# Mutating a nanobody against a pyrophosphokinase

The target was 2-amino-4-hydroxy-6-hydroxymethyldihydropteridine pyrophosphokinase from Marinifilaceae.

Target sequence: MAKVIFLIGGNLGDREQILKDSANYLEKDIGKVNQCSSIYETEPWGFEHELNFLNQVLAIETKLSPLEVLERTQSIEKIMGRIRKKNRYSERTIDIDILFYDSQIYHSDHLEIPHPRIQERMFALMPMNEILPDLVHPILNKTINELFNECQDKLEVKRFV

Starting nanobody, numbered sequentially along its chain: QVQLQESGGGLVQPGGSLRLSCSASGSIEDISYMGWYRQALGKQRELVANIYGEYGIYYIDSVKGRFTISRDNAKNMVYLQMNSLKPEDTAVYFCNAWVDGGPRSLAYRRYWGQGTQVTVSS

Predicted complex (target, then binder):
Amino acid sequence: MAKVIFLIGGNLGDREQILKDSANYLEKDIGKVNQCSSIYETEPWGFEHELNFLNQVLAIETKLSPLEVLERTQSIEKIMGRIRKKNRYSERTIDIDILFYDSQIYHSDHLEIPHPRIQERMFALMPMNEILPDLVHPILNKTINELFNECQDKLEVKRFV
Amino acid sequence: QVQLQESGGGLVQPGGSLRLSCSASGSIEDISYMGWYRQALGKQRELVANIYGEYGIYYIDSVKGRFTISRDNAKNMVYLQMNSLKPEDTAVYFCNAWVDGGPRSLAYRRYWGQGTQVTVSS
Repeated sequence: MAKVIFLIGGNLGDREQILKDSANYLEKDIGKVNQCSSIYETEPWGFEHELNFLNQVLAIETKLSPLEVLERTQSIEKIMGRIRKKNRYSERTIDIDILFYDSQIYHSDHLEIPHPRIQERMFALMPMNEILPDLVHPILNKTINELFNECQDKLEVKRFV
Repeated sequence: QVQLQESGGGLVQPGGSLRLSCSASGSIEDISYMGWYRQALGKQRELVANIYGEYGIYYIDSVKGRFTISRDNAKNMVYLQMNSLKPEDTAVYFCNAWVDGGPRSLAYRRYWGQGTQVTVSS
């Protein structure tokens, strides 16, 4: 069994229900959800008429390999309507990103684990810091809490009520 | 919008050294990370070393202590100094650059050079 950490998020439709549905798909297709962060909201980045993104971190226990996990997340995103968007910079039903797979370092043309941009984004670090502050990043050799405190991302992220 | 050009590959004896260079041009201010991957015949491309901007440097275990990656921001260059080369290091070496895909996602774009052959044999 391996522990996989996901970031899920979106800014289209009933965002809370979409996150809940995504978690249900992940549990059915990949494995048991052991931990779930609060939902966090990222401030608008100057986009008129767009909903704020909501993000949530999930920790899931699985028997699947990293590439099998990727395949399942891509299938779930497709089912939930990601491919119906014509403007991929403005609105998305759901994004599912693999952040960690145990302490493995996995690199291929199609998958990078740990996700290479975790340290750059408060919308990933804040929910991770809530539930996994002591998790050590195997490449950067820092805890999530250390990365959270060092993050220079200017986008405001707050707990969603 | 980012172009990468490798140089410095060649044929070398076991125990020898090579220095690979990669020149970046185009929208170079958008590059966050740079690194080197390699692909041996019949195998998948694998990471060798990467510079994660100010966050650190990573090497795969098989090259640790033998290879050194460095970046010269003033010249828009990344280098891979390869010492104590082994036949297992024989591969095409690719320069790689990472560009941020947007402010509200974890998406990113990767750019690749054409590759430079490194052959370690007697």

Binding was never measured, and every structure and effect described here is a computed prediction.

## Position 100 in CDR3

In the first round, making D100K in the binder lowered predicted binding. Asp100 had rested against the target's Arg117 and formed salt bridges with it and Arg121, despite the like charge of target Glu120 nearby. Lys100 only grazed Arg117. Replacing a carboxylate with an amine probably cost the loop its attraction to these arginines, and the mutation was dropped.

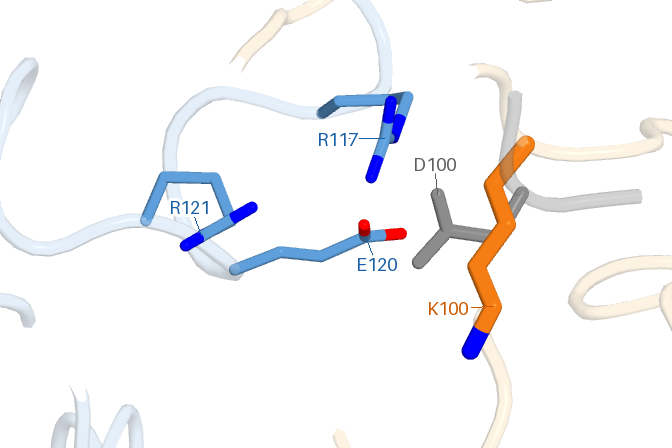
D100K beside target Arg117, Glu120 and Arg121, with the old side chain in gray, the new one in orange and target residues in blue. In every panel, a dashed line is a polar contact in that particular model; the text goes by what most predictions agree on, which may be fewer bonds.

At the same position, D100G strongly disfavored predicted binding. Glycine also gave up the salt bridges, and the binder's Tyr33 exchanged its hydrogen bonds to target Gln119 and Glu120 for one to Glu112, while binder Ser32 picked up Glu120. Since a neutral residue also hurt, the missing carboxylate was the likely common cause, with glycine's flexibility perhaps adding to the cost. Asp100 stayed.

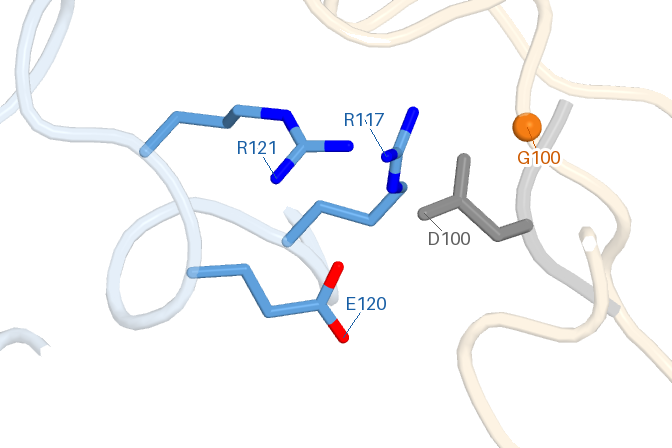
D100G with target Arg117, Glu120 and Arg121.

## Positions 33 and 54 in CDR1 and CDR2

Y33R, applied to the starting design, yielded a much looser binder in the prediction and was discarded. Tyr33 had lain against target Pro116 and hydrogen-bonded to its backbone, as well as to Gln119 and Glu120. Arg33 scarcely reached Pro116, and the binder's Asp100 lost its salt bridge to target Arg121. A flexible, charged chain apparently could not replace an aromatic ring against the proline.

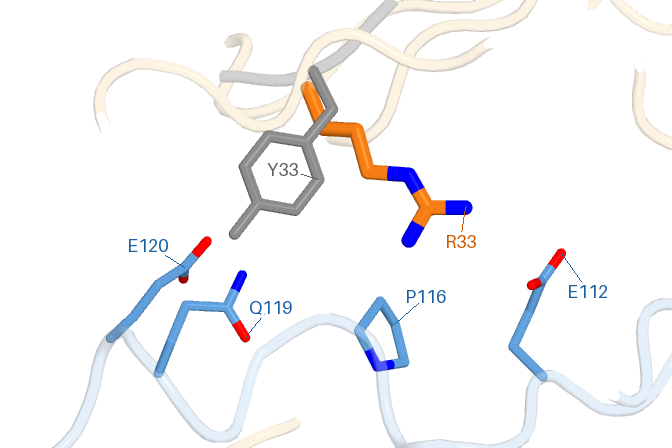
Y33R with target Glu112, Pro116, Gln119 and Glu120.

The next round evaluated E54V, and this variant was predicted to bind more strongly than the starting design. Glu54 had only brushed target Gln152, and Val54 made no lasting contact, so the contacts did not explain the gain. One possibility is that an unpaired charge at the edge of the interface had been a burden. The E54V variant became the best design so far.

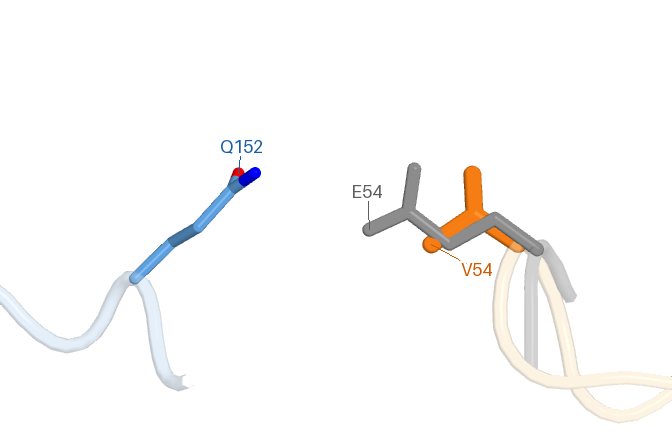
E54V near target Gln152.

With Val54 in place, Y33R made for a much worse predicted binder and was again set aside. This time Arg33 hydrogen-bonded to the backbone of target Pro116 and formed a salt bridge with Glu120. However, it lacked the ring's packing on Pro116 and brought positive charge close to the target's Arg117. The new salt bridge evidently did not cover those costs.

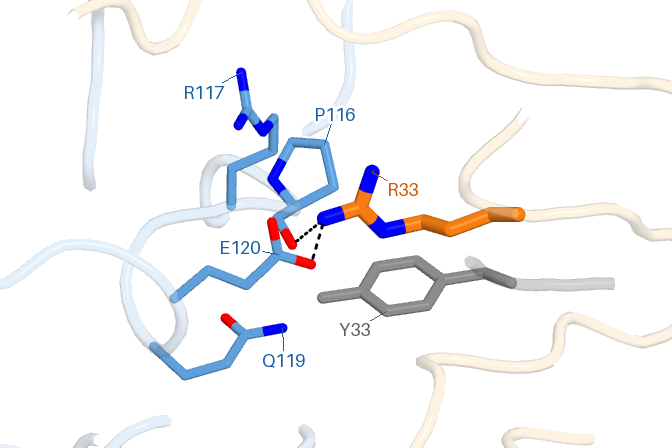
Y33R with target Pro116, Arg117, Gln119 and Glu120.

## CDR3 and CDR1 around the target's His115 to Arg121

When L106W was made in the best design so far, predicted binding fell sharply. Leu106 had nestled among the target's Leu7, Asp97, His115, Arg117, Arg121 and Phe123. Trp106 kept those neighbors, reached Leu99 and Ala124, and hydrogen-bonded to Asp97. Meanwhile, binder Gly102 lost a backbone hydrogen bond to target Arg117, and binder Arg104 left target Phe53. The large indole may have fitted only by displacing the surrounding loop, and leucine was retained.

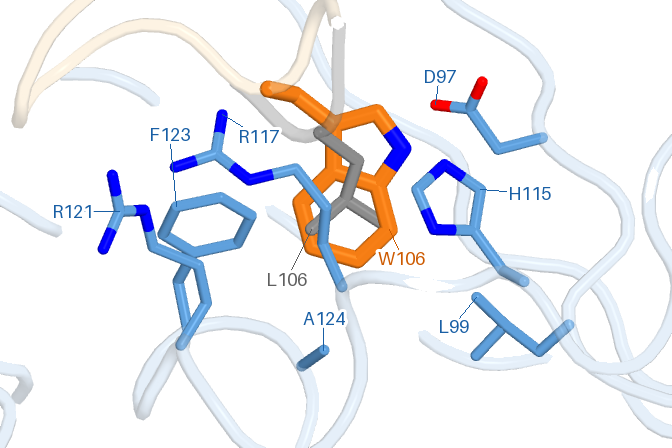
L106W among target Asp97, Leu99, His115, Arg117, Arg121, Phe123 and Ala124.

Within CDR1, Y33F disfavored predicted binding and was not kept. Phe33 still lay against target Pro116 but, lacking the hydroxyl, made none of tyrosine's hydrogen bonds. Among other shifts, binder Ser32 gained a hydrogen bond to target Glu120, and binder Gly102 lost its bond to target Arg117. The penalty was milder than with arginine, suggesting that both ring and hydroxyl contributed.

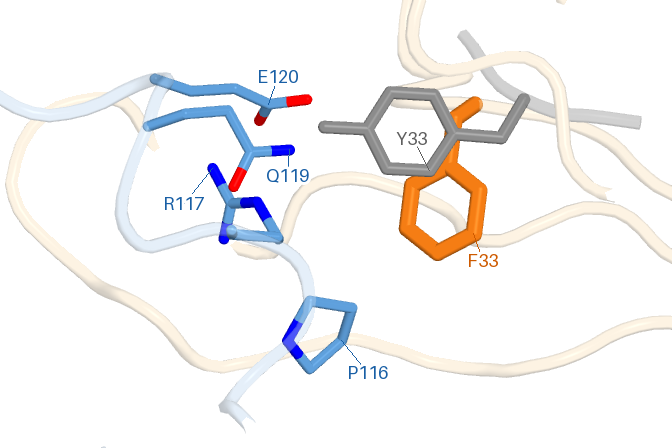
Y33F with target Pro116, Arg117, Gln119 and Glu120.

G101Y, applied to the best design so far, yielded a looser predicted binder. Gly101 had made only glancing contact with target Arg117, and Tyr101 merely skimmed the target's Arg117 and Tyr89. These contacts offered little explanation, although glycine may allow a backbone shape that tyrosine resists. Gly101 remained.

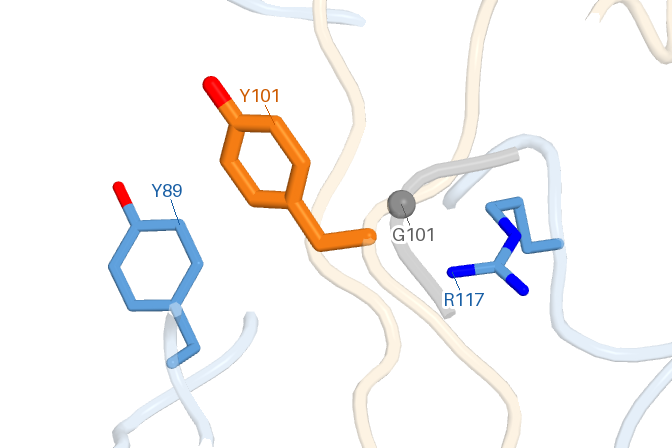
G101Y near target Tyr89 and Arg117.

L106D was evaluated next and was predicted to bind far more weakly than the best design so far. The variant could not be placed reliably on the target, so its contacts were unknown. In leucine's place, aspartate would presumably bury a charge near the target's nonpolar Leu7 and Phe123 and its acidic Asp97. Together with L106W, this suggested a pocket suited to a medium-sized hydrophobic side chain, and Leu106 stayed.

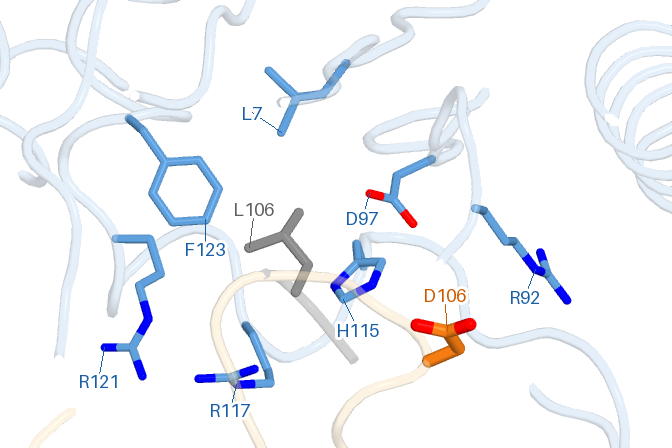
L106D laid onto the earlier design's pose, with target Leu7, Arg92, Asp97, His115, Arg117, Arg121 and Phe123.

## Aromatic residues of CDR2 and the CDR3 base

Against the target, Y55V made for a much worse binder in the prediction and was dropped. Tyr55 had leaned on target Gln119 and Glu120, whereas Val55 held no stable contact. The binder's Tyr33 also lost its hydrogen bond to the backbone of target Pro116. Valine was probably too short to span the gap, and contacts gained elsewhere did not compensate.

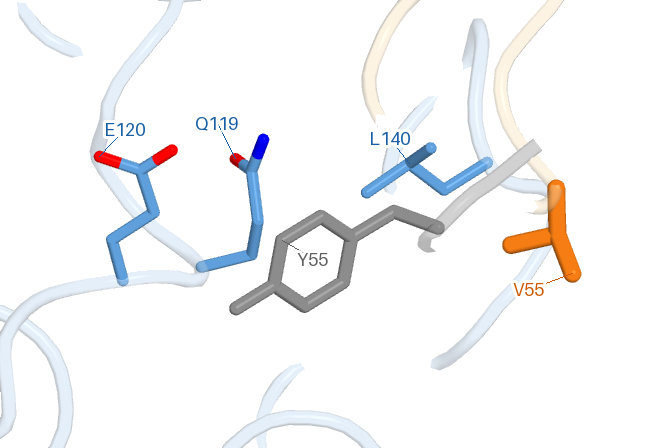
Y55V with target Gln119, Glu120 and Leu140.

Making Y52M sent predicted binding down. Tyr52 had packed against target Ile139. Met52 touched both Ile139 and Leu140, and binder Tyr55 gained a hydrogen bond to the backbone of target Gln119. The contacts therefore did not account for the loss, though a flexible methionine may cost more to immobilize than a ring. Tyr52 was kept.

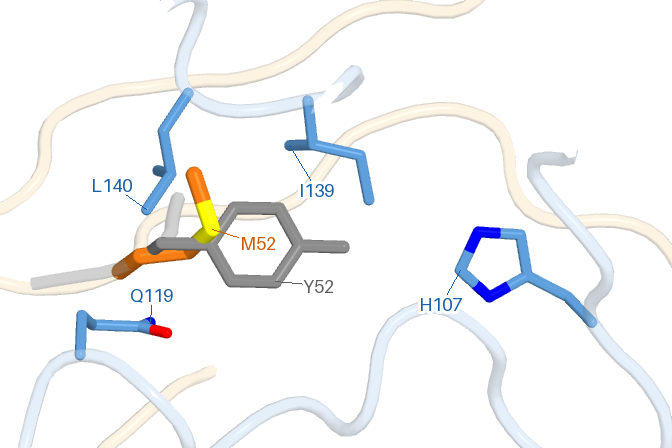
Y52M with target His107, Gln119, Ile139 and Leu140.

At the base of CDR3, W98A favored predicted binding. Trp98 had lain against target Glu112 and Pro116, while Ala98 made no persistent contact. Its neighbors in the binder rearranged: Tyr33 traded its earlier hydrogen bonds for one to target Glu112, Ser32 bonded to target Glu120, and Tyr52 reached target Pro116. Removing the indole may have let these residues settle better, although a similar Tyr33 switch had accompanied D100G and so was no guarantee of a gain. E54V/W98A became the best design so far.

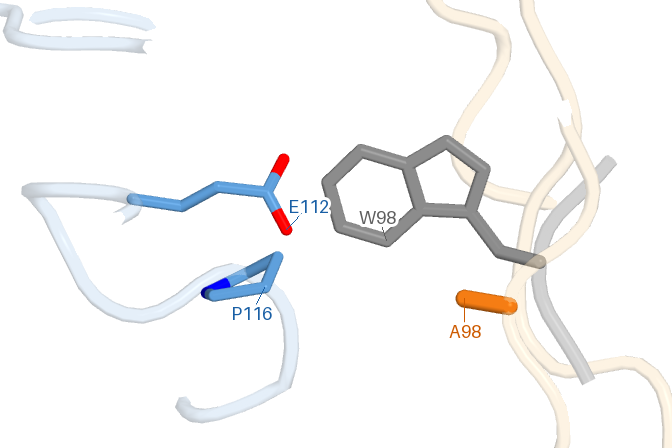
W98A beside target Glu112 and Pro116.

## Charged positions in CDR3 and CDR1

R104H, applied to this new background, yielded a binder predicted to be about equivalent, and it was not adopted. Arg104 had formed a salt bridge with target Glu50 and rested on Phe53, whereas His104 kept only the Phe53 contact. The salt bridge seemed to add little, as is common for ion pairs exposed to water.

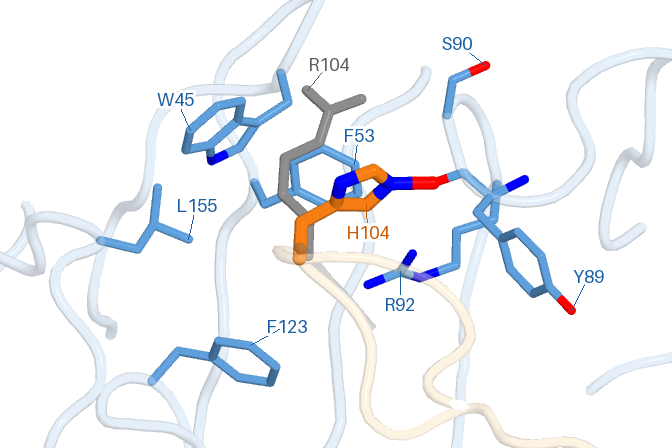
R104H with target residues including Trp45, Phe53, Tyr89 and Arg92.

When D30R was evaluated, the variant was predicted to bind about as strongly as the best design so far. Neither Asp30 nor Arg30 engaged the target consistently, which probably explained why a charge reversal mattered so little. Asp30 was left in place.

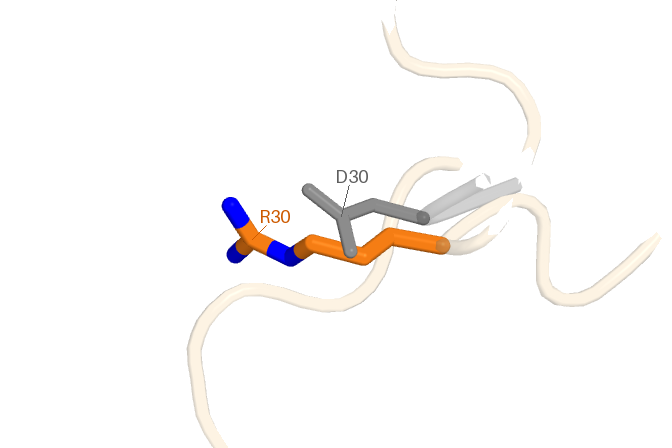
D30R, with no target residue close enough to be drawn.

## Tyrosines beside the target's Pro116

Y52W made for a far worse predicted binder and was discarded. Tyr52 had contacted target Pro116 and Ile139, and Trp52 added Gln119, His137 and Leu140. The wider contact did not explain the decline, though the larger ring may have crowded the site. As with methionine, touching more residues apparently could not replace tyrosine's fit.

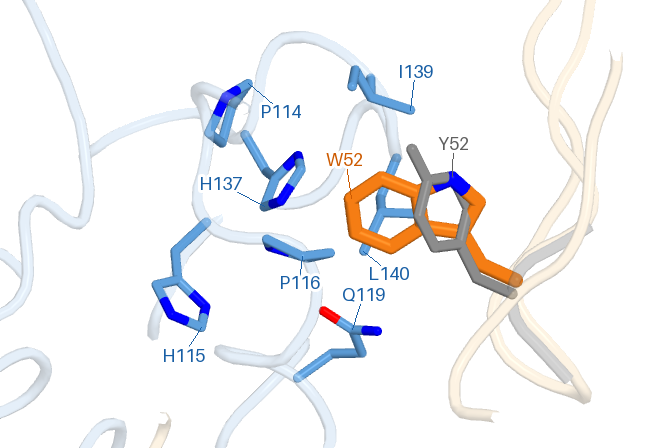
Y52W with target Pro114, His115, Pro116, Gln119, His137, Ile139 and Leu140.

When Y108I was made, predicted binding went down. Tyr108 had hydrogen-bonded to target Glu112 and lain across Glu112, His115, Pro116 and Arg117, while Ile108 reached only Pro116 and Arg117. The binder's Arg110 also lost its packing on target Glu112 and its hydrogen bond to the backbone of target Ser108. Isoleucine probably lacked the reach and polar tip that this surface suited, and Tyr108 was retained.

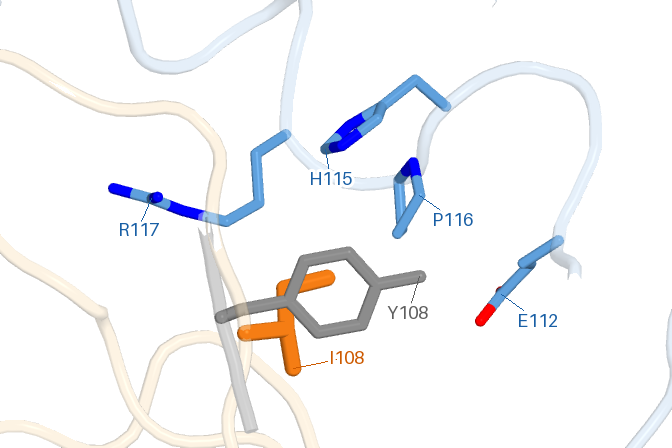
Y108I with target Glu112, His115, Pro116 and Arg117.

## The interface as a whole

The best design overall carried E54V/W98A. It was predicted to bind far better than the starting nanobody, with a confidently modelled interface.

Final sequence: QVQLQESGGGLVQPGGSLRLSCSASGSIEDISYMGWYRQALGKQRELVANIYGVYGIYYIDSVKGRFTISRDNAKNMVYLQMNSLKPEDTAVYFCNAAVDGGPRSLAYRRYWGQGTQVTVSS

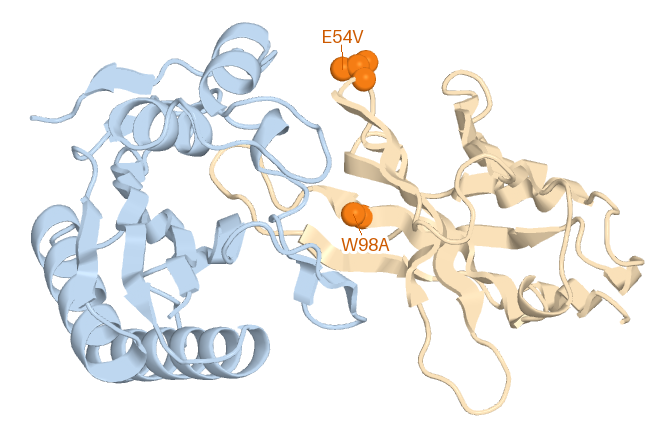
The final complex, with the target in pale blue, the binder in pale orange and the side chains changed by E54V/W98A as orange spheres.

The predictions favored a binder that gripped the target's stretch from Glu112 to Phe123. In CDR3, this meant an aspartate at 100 facing target Arg117 and Arg121, a leucine at 106 in the pocket by target Leu7 and Phe123, and a tyrosine at 108 spanning target Glu112 to Arg117. Tyrosine was also preferred at binder positions 33, 52 and 55, against target Pro116, Ile139 and Gln119 respectively.

Away from these anchors, the binder fared better in the predictions with valine than glutamate at 54, alanine than tryptophan at 98, and glycine than tyrosine at 101. Positions 30 and 104 tolerated the mutations tried. The predictions argued against removing the carboxylate at 100, placing arginine at 33 or aspartate at 106, trading the contacting tyrosines for aliphatic residues, and enlarging 52 or 106 to tryptophan, even when doing so added contacts.